Reading a nanobody interface on a nucleotidyl transferase domain

A phenylalanine on one of the target's helices is the landmark of this site, with several binder side chains gathered around its ring. The target is a polymerase nucleotidyl transferase domain-containing protein from Chloroflexota, possibly just one domain of it, and the binder is a nanobody, numbered sequentially along its chain. Every structure and binding change here is a computational prediction, and none has been observed experimentally.

Target sequence: MNFDQIRQFAPQLFKIAQKYGILKIYVFGSIARGNSTLQSDVDFLVEMQEGRSLFGIAGFGYEAEKLLGIRVDVVPLSTLVHINDQEFVVNIQKEAIAL

Starting nanobody: QVQLQESGGGLVMTGGSLRLSCAVSGRTDNIAGMAWFRQAPGKEREFVSGMILSDGKTYSADSVKDRFTISRDKTKNTVYLQMNSLKPEDTAVYYCAALVDRLPGYGQLGGYISYWGQGTQVTVSS

Predicted structure:
């Protein structure tokens, strides 16, 4: 699945995101770089509403996988702030594409 | 990699109590959190209660926060949901979920994969 295919699902993904307290959705990883395969997961970076628990990620992941028919990874933006590898963080932020 | 099996559901009268169990097996070393969700007929699946395993902090939906308590038995790899003061609107299939670090070498960076049990039915009658 490529980025343009995922973007066609953006309205439905935003609806799921709103239900689970997710304010913004980005795509990163192989799909964002344009080198995904048929076996590639979808990597989502999400901004969680303040005070929302990490467990909205489980709900979003379940419904996103059901919608897209492929496995998804969900990374909360808040976990990036705890990363000591600044080069890795910069690379994710550079490649991430907002839905 | 992670298998979840719920149990303890059933029929109970309004005001009653139930304790749900979720037995966790497989590769449990990368589980960051455990949670309970529920899905009523014709409704979307919704968050009920969850626990972050590293520090034991718990979170609950407002509709259940004074009535339901999540807990864990580390020695049995089992997570519980104690449900008190049950109401007809609590009727649903209850699902156990595990939030697993996908890339343990990159833990916080690799994102999370959710694993789900098959669900257990809770029916609260008037």
């Amino acid at each position: 699945m490529n980025f343009d295919q995922i973007r066609q699902f953006a309205p439905q993904l935003f609806k799921i995101a709103q239900k689970y307290g997710i304010l913004k959705i980005y795509v990163f990883g192989s799909i964002a770089r344009g080198n995904s395969t048929l076996q590639s997961d979808v990597d989502f970076l999400v901004e969680m509403q303040e005070g929302r628990s990490l467990f909205g990620i489980a709900g979003f992941g379940y419904e996103a996988e059901k919608l897209l028919g492929i496995r998804v990874d969900v990374v909360p933006l808040s976990t990036l702030v705890h990363i000591n590898d600044q080069e890795f963080v910069v690379n994710i932020q550079k490649e991430a594409i907002a839905l | 990699q992670v298998q979840l099996q719920e149990s303890g559901g059933g029929l109970v009268m309004t005001g009653g109590s139930l304790r749900l169990s979720c037995a966790v097996s497989g590769r449990t070393d990368n589980i960051a959190g455990m949670a309970w969700f529920r899905q009523a007929p014709g409704k979307e699946r919704e968050f009920v209660s969850g626990m972050i395993l590293s520090d034991g902090k718990t979170y609950s939906a407002d509709s259940v926060k004074d009535r339901f308590t999540i807990s864990r038995d580390k020695t049995k790899n089992t997570v519980y949901l104690q449900m008190n003061s049950l109401k007809p609107e609590d009727t649903a299939v209850y699902y156990c979920a595990a939030l697993v670090d996908r890339l343990p070498g990159y833990g916080q960076l690799g994102g999370y994969i959710s694993y789900w049990g098959q669900g257990t039915q809770v029916t609260v009658s008037s």

That landmark is target Phe55, met by binder Ala35, Phe47, Ile52, Tyr59 and Leu99. The binder's framework residues Arg45 and Trp116 rest against target Tyr62. In its CDR3 loop, Tyr112 lies against target Ile57 and Pro76 and makes a backbone hydrogen bond with target Val74, while Arg102 forms a salt bridge with target Asp73. Substitutions are always in the binder, and each variant is compared with the parent, the best design so far.

When Gly50 to Met, Gly110 to Met, Tyr112 to Val and Ile113 to Lys are modeled together, the complex is destabilized. The variant cannot be placed reliably, so its contacts are unknown. Valine would offer target Ile57 and Pro76 less surface than the tyrosine does, but any of the four could be responsible.

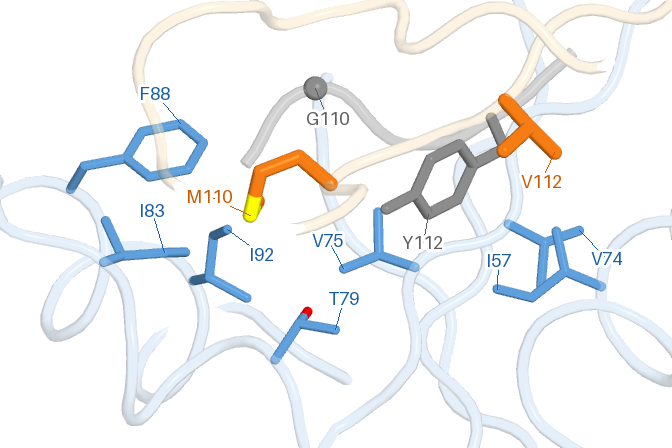
Tyr112 to Val and Gly110 to Met near target Ile57, Val74, Val75 and Thr79, with old side chains gray, new ones orange and target residues blue. Only one of the repeated predictions is pictured each time, with dashes for its possible hydrogen bonds; the description keeps to bonds found in a majority of the models.

If the binder is given Gly50 to Phe and Gly110 to Tyr, it is predicted to bind worse. In the parent, Gly50 of CDR2 grazes target Phe55, and Gly110 grazes target Val75. Aromatic rings may not fit those spaces, though there is no trustworthy structure to check.

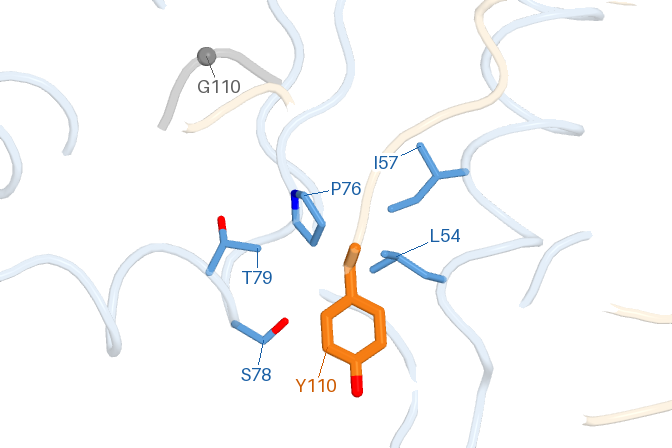
Gly110 to Tyr, laid onto the parent's pose, near target Pro76, Ser78 and Thr79.

The variant with Ile52 to Val, Leu99 to Phe, Gly110 to Ser and Ser114 to Thr is expected to bind worse. Three of these positions line target Phe55 and Ala58, so the fit against that helix may suffer. The binding geometry is again uncertain.

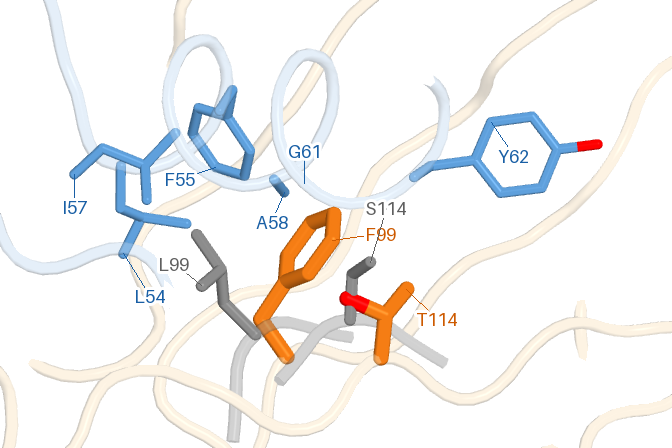
Leu99 to Phe and Ser114 to Thr beside target Phe55, Ala58 and Tyr62.

Were the binder to take on Ile52 to Pro, Leu99 to Met, Tyr112 to Ser and Tyr115 to Thr, the expected result would be little change in binding. That is surprising, since the first three contact the target in the parent. With no dependable pose, the tie goes unexplained, and the starting design remains the parent.

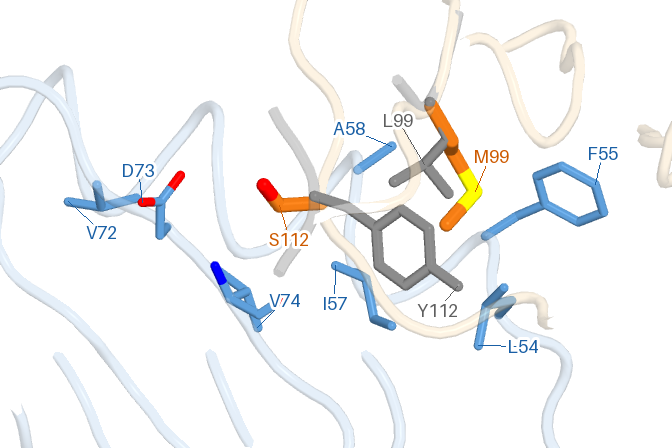
Tyr112 to Ser and Leu99 to Met, laid onto the parent's pose, near target Phe55, Ile57 and Val74.

When introduced into this binder, Arg102 to Val, Tyr106 to Phe, Tyr112 to Trp and Ser114 to Glu impair predicted binding. Valine cannot replace the arginine's salt bridge to target Asp73, which is one plausible cost, but the model settles on no clear arrangement.

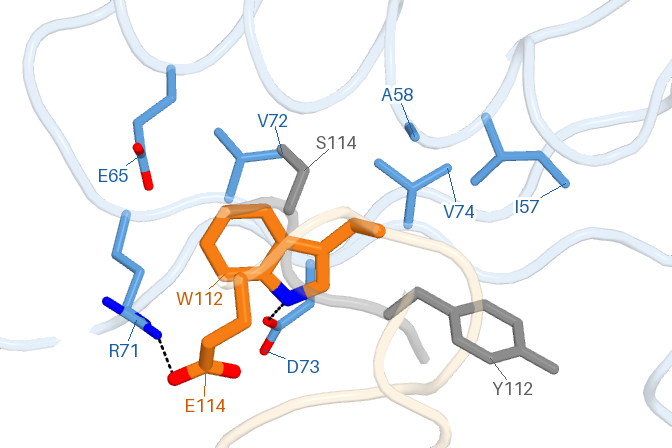
Tyr112 to Trp and Ser114 to Glu near target Ile57, Ala58, Glu65 and Val74.

All told, the variant with Gln108 to Gly and Ile113 to Arg is predicted to bind far more strongly. Ile113 only brushes target Asp73, whereas the arginine forms salt bridges with both Asp41 and Asp73 and lies along target Arg71. The two acids presumably outweigh that nearby positive charge. Position 108 stays marginal to target Val75 and Thr79, so the arginine is the likelier cause, though it is not tested alone. This becomes the parent.

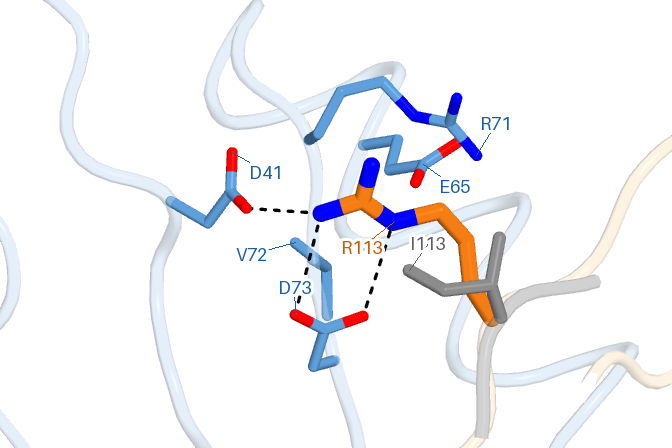
Ile113 to Arg among target Asp41, Arg71 and Asp73.

When Leu99 to Phe and Tyr112 to Ile are modeled, the complex is greatly destabilized. Ile112 keeps the backbone bond to target Val74 but loses the ring's contacts with Ile57 and Pro76, suggesting that the bond alone is not enough. Phe99 also trades target Leu54 for Phe55, and binder Leu109 leaves target Ile83.

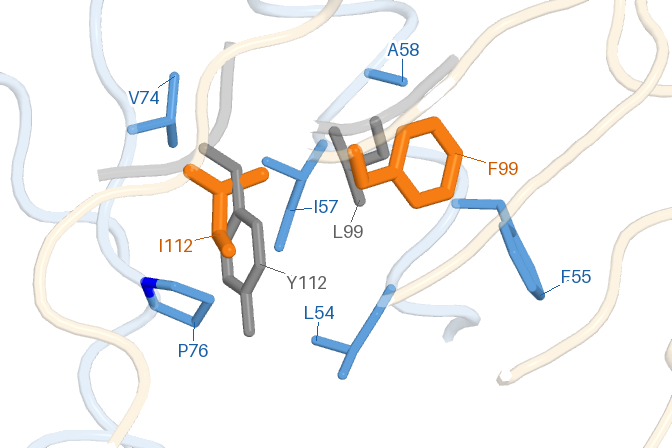
Tyr112 to Ile and Leu99 to Phe near target Leu54, Phe55, Ile57 and Pro76.

If the binder is given Met34 to Val and Ser114 to His, it is predicted to bind far worse. Position 34, in CDR1, hardly meets the target either way. In this parent, Ser114 hydrogen bonds to the backbone of target Ala58 and, through its own backbone, to target Arg71. Histidine loses both bonds while reaching target Gly61, Tyr62 and Glu65, even bonding to the last. A snug serine seems worth more than these extra contacts.

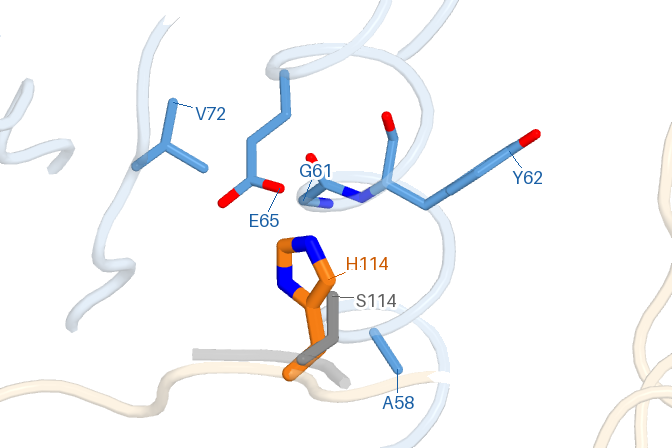
Ser114 to His beside target Ala58, Gly61, Tyr62 and Glu65.

The variant with Leu99 to Met, Gly111 to Lys, Tyr112 to Ser and Ser114 to Ile is expected to bind far worse. Lys111 gains salt bridges with target Asp43 and Asp73. However, Ser112 gives up target Ile57 and Pro76, Ile114 lacks the serine's hydrogen bonds, and binder Glu44 loses its bridge to target Lys19. The added charge pairs apparently cannot cover the losses.

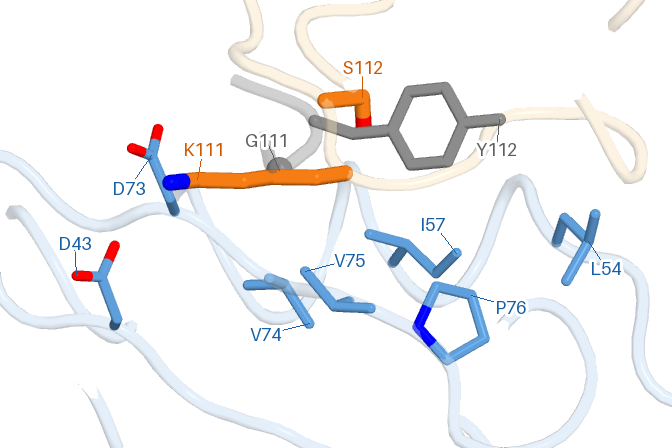
Tyr112 to Ser and Gly111 to Lys near target Asp43, Ile57, Asp73 and Pro76.

Were the binder to take on Met34 to Ile, Asp101 to Leu, Gly105 to Pro and Arg113 to Ile, the expected result would be a loss of binding. The first three have little or no target contact before or after. Ile113 still touches target Arg71 but cannot pair with Asp41 or Asp73, the most visible explanation.

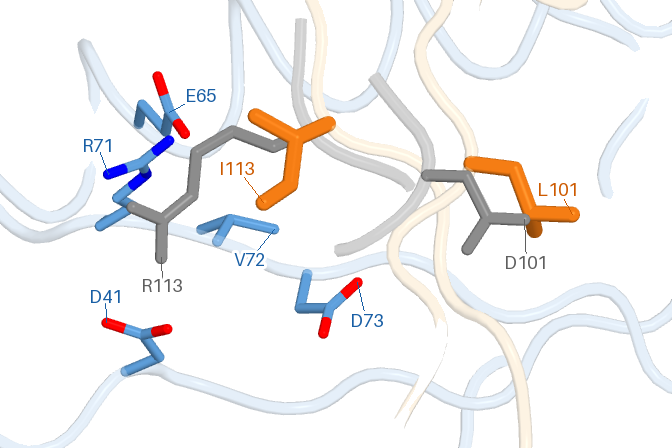
Arg113 to Ile and Asp101 to Leu, with target Asp41, Arg71 and Asp73.

When introduced into this binder, Gly110 to Lys and Ser114 to Glu severely impair predicted binding. Lys110 only skims target Val75 and Thr79. Glu114 forfeits the serine's hydrogen bonds and brings a negative charge close to target Glu65, where repulsion probably adds to the cost.

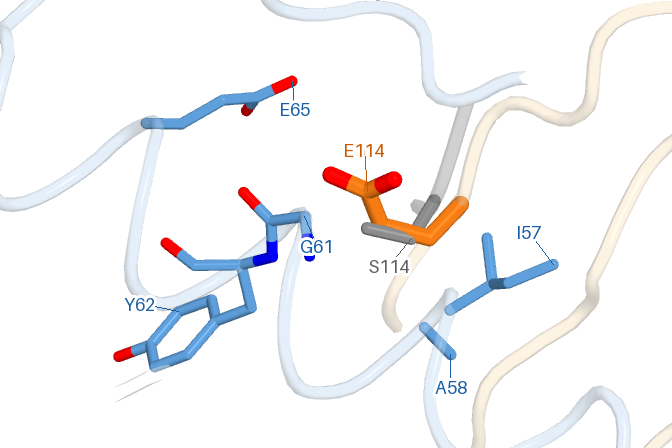
Ser114 to Glu near target Ala58, Gly61 and Glu65.

All told, the variant with Arg113 to Met and Ser114 to Tyr is predicted to bind far more weakly. No reliable structure emerges. Methionine has no charge for the target's aspartates, and tyrosine is presumably too bulky for the serine's place against target Ala58.

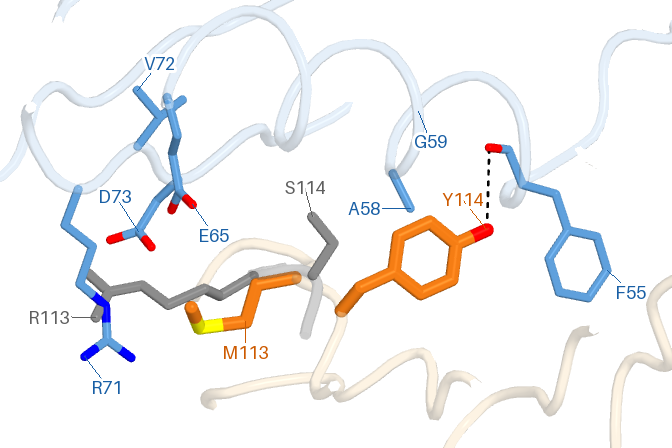
Arg113 to Met and Ser114 to Tyr near target Ala58, Arg71 and Asp73.

When Tyr112 to Val and Arg113 to Ile are modeled, the complex is greatly destabilized. Both replacements make only glancing contact. The fit against target Ile57 and Pro76, the backbone bond to Val74 and the arginine's salt bridges all disappear, so this stretch of CDR3 seems to lose its hold.

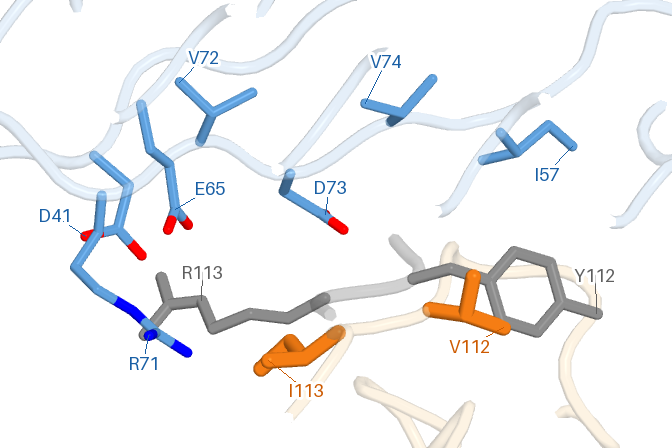
Tyr112 to Val and Arg113 to Ile near target Asp41, Ile57, Asp73 and Val74.

If the binder is given Leu99 to Val and Gly105 to Tyr, it is predicted to bind better. Val99 keeps its contact with target Leu54, but both it and binder Phe37 release target Ala58, while binder Ile52 gains Leu54. Position 105 makes no lasting contact either way. A smaller residue at 99 may let the surfaces settle, but the contacts do not clearly explain the gain. Both substitutions enter the parent.

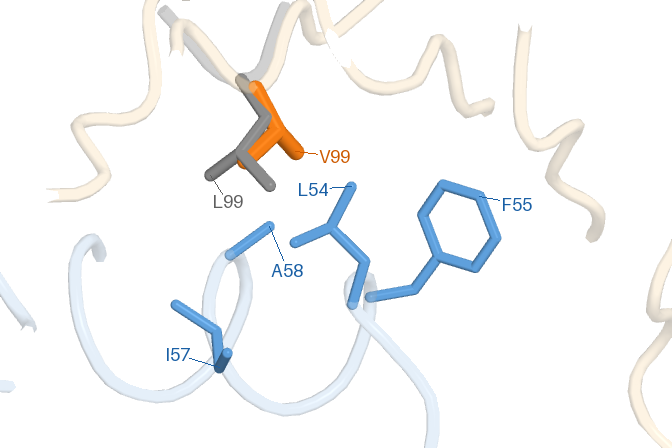
Leu99 to Val beside target Leu54, Phe55 and Ala58.

The variant with Arg102 to Tyr and Arg113 to Lys is expected to bind worse. Lys113 preserves the bridges to target Asp41 and Asp73, but Tyr102 loses its bridge to Asp73 and finds no other partner. The patch may prefer two positive charges, although lysine could also be a poorer fit than arginine.

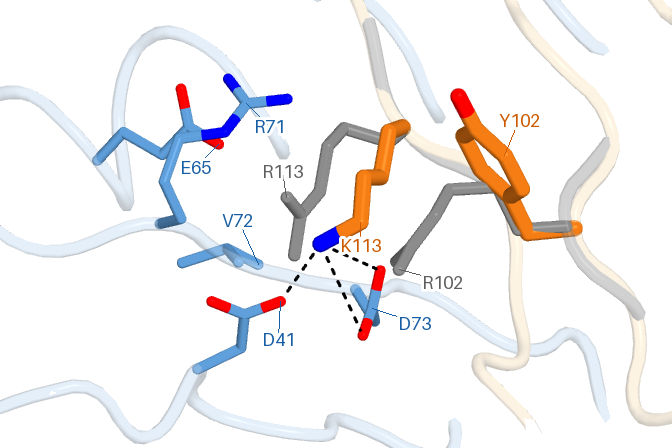
Arg113 to Lys and Arg102 to Tyr, with target Asp41, Arg71 and Asp73.

Were the binder to take on Gly33 to Ala, Pro104 to Leu, Gly110 to Pro and Gly111 to Ala, the expected result would be improved binding. Ala33 turns a faint CDR1 contact into real packing against target Leu54 and Phe55, and Pro110 settles against target Thr79. Ala111 remains peripheral, while Leu104 gives up the proline's contacts with target Ile83 and Phe88. Replacing glycines may fill small gaps and stiffen the loops, but credit cannot be divided. All four are carried forward.

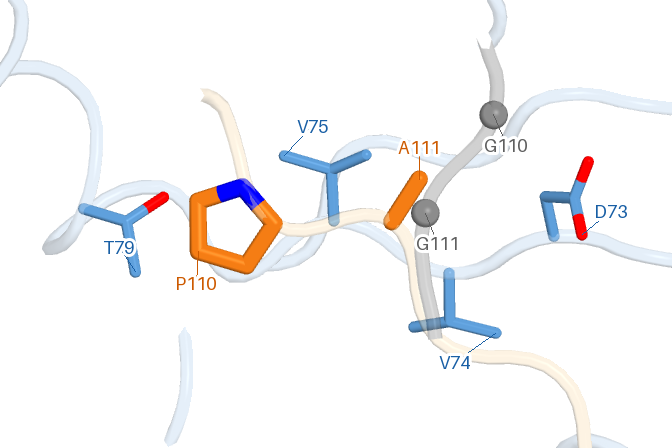
Gly110 to Pro and Gly111 to Ala, with the old binder laid onto the new pose, near target Asp73, Val75 and Thr79.

When introduced into this binder, Gly50 to Val and Gly107 to Val severely impair predicted binding. Val50 reaches target Phe55, but binder Ala35 and Ile52 lose that ring, as though the valine wedges them away. Binder Arg45 also loses a hydrogen bond to target Lys19, and position 107 no longer brushes target Ile83.

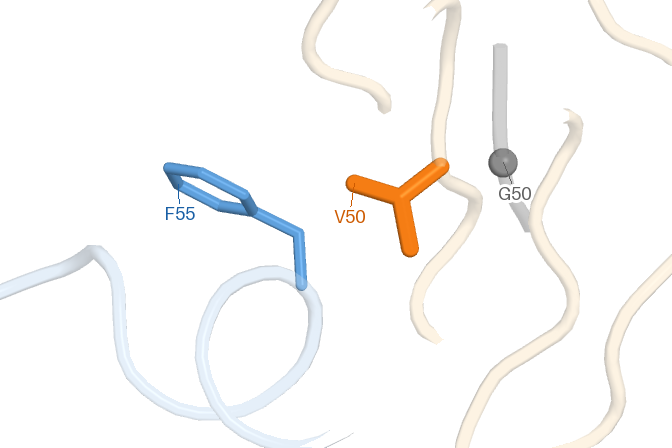
Gly50 to Val next to target Phe55.

All told, the variant with Met51 to Val and Arg113 to Ile is predicted to bind more weakly. Position 51 stays at the fringe of target Phe55, while Ile113 again loses both salt bridges, and binder Leu109 leaves target Leu80. This is further evidence that the charge at 113 matters.

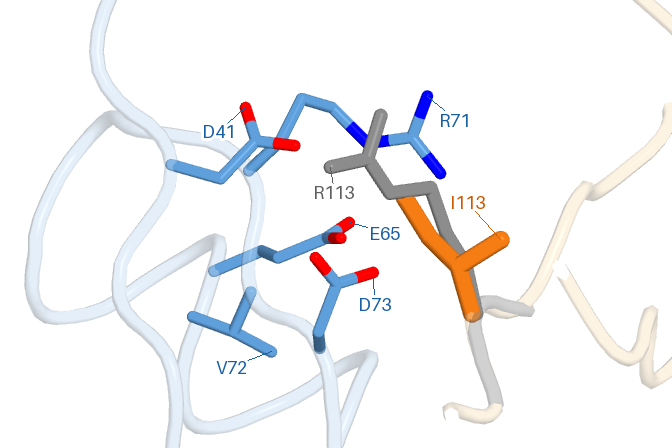
Arg113 to Ile beside target Asp41, Arg71 and Asp73.

The best design overall is therefore the current parent, carrying Ala33, Val99, Leu104, Tyr105, Gly108, Pro110, Ala111 and Arg113. Its interface is modeled with confidence, and it is predicted to bind far better than the start.

Final nanobody: QVQLQESGGGLVMTGGSLRLSCAVSGRTDNIAAMAWFRQAPGKEREFVSGMILSDGKTYSADSVKDRFTISRDKTKNTVYLQMNSLKPEDTAVYYCAAVVDRLLYYGGLPAYRSYWGQGTQVTVSS

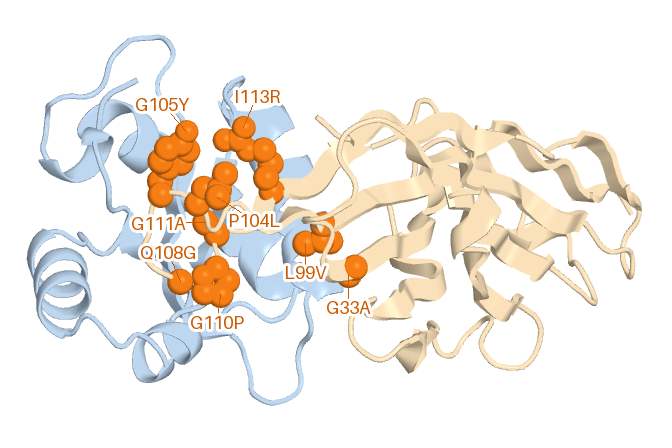
The whole final complex, target pale blue and binder pale orange, with side chains that differ from the start as orange spheres.

For this target, the predictions favor positive charge facing Asp41 and Asp73, supplied by binder Arg102 and Arg113. They favor binder Tyr112, which covers target Leu54, Ile57 and Pro76 while its backbone pairs with Val74, and a small serine at 114 against target Ala58. Target Phe55 suits a nonpolar cradle of binder Ala33, Ala35, Phe47, Ile52 and Tyr59, with glycine at 50 leaving room and a compact valine at 99 nearby. Binder Leu109 covers target Val75, Leu80, Ile83 and Phe88, with Pro110 against Thr79, while framework Phe37, Arg45 and Trp116 hold the target helix from Ala58 to Tyr62.

Since substitutions always come in groups, these preferences are inferences. The predictions argue against neutral residues at 102 or 113, trimming Tyr112 (despite one unexplained tie), added bulk at 50 or 114, long or aromatic side chains at 110, and negative charge near target Glu65.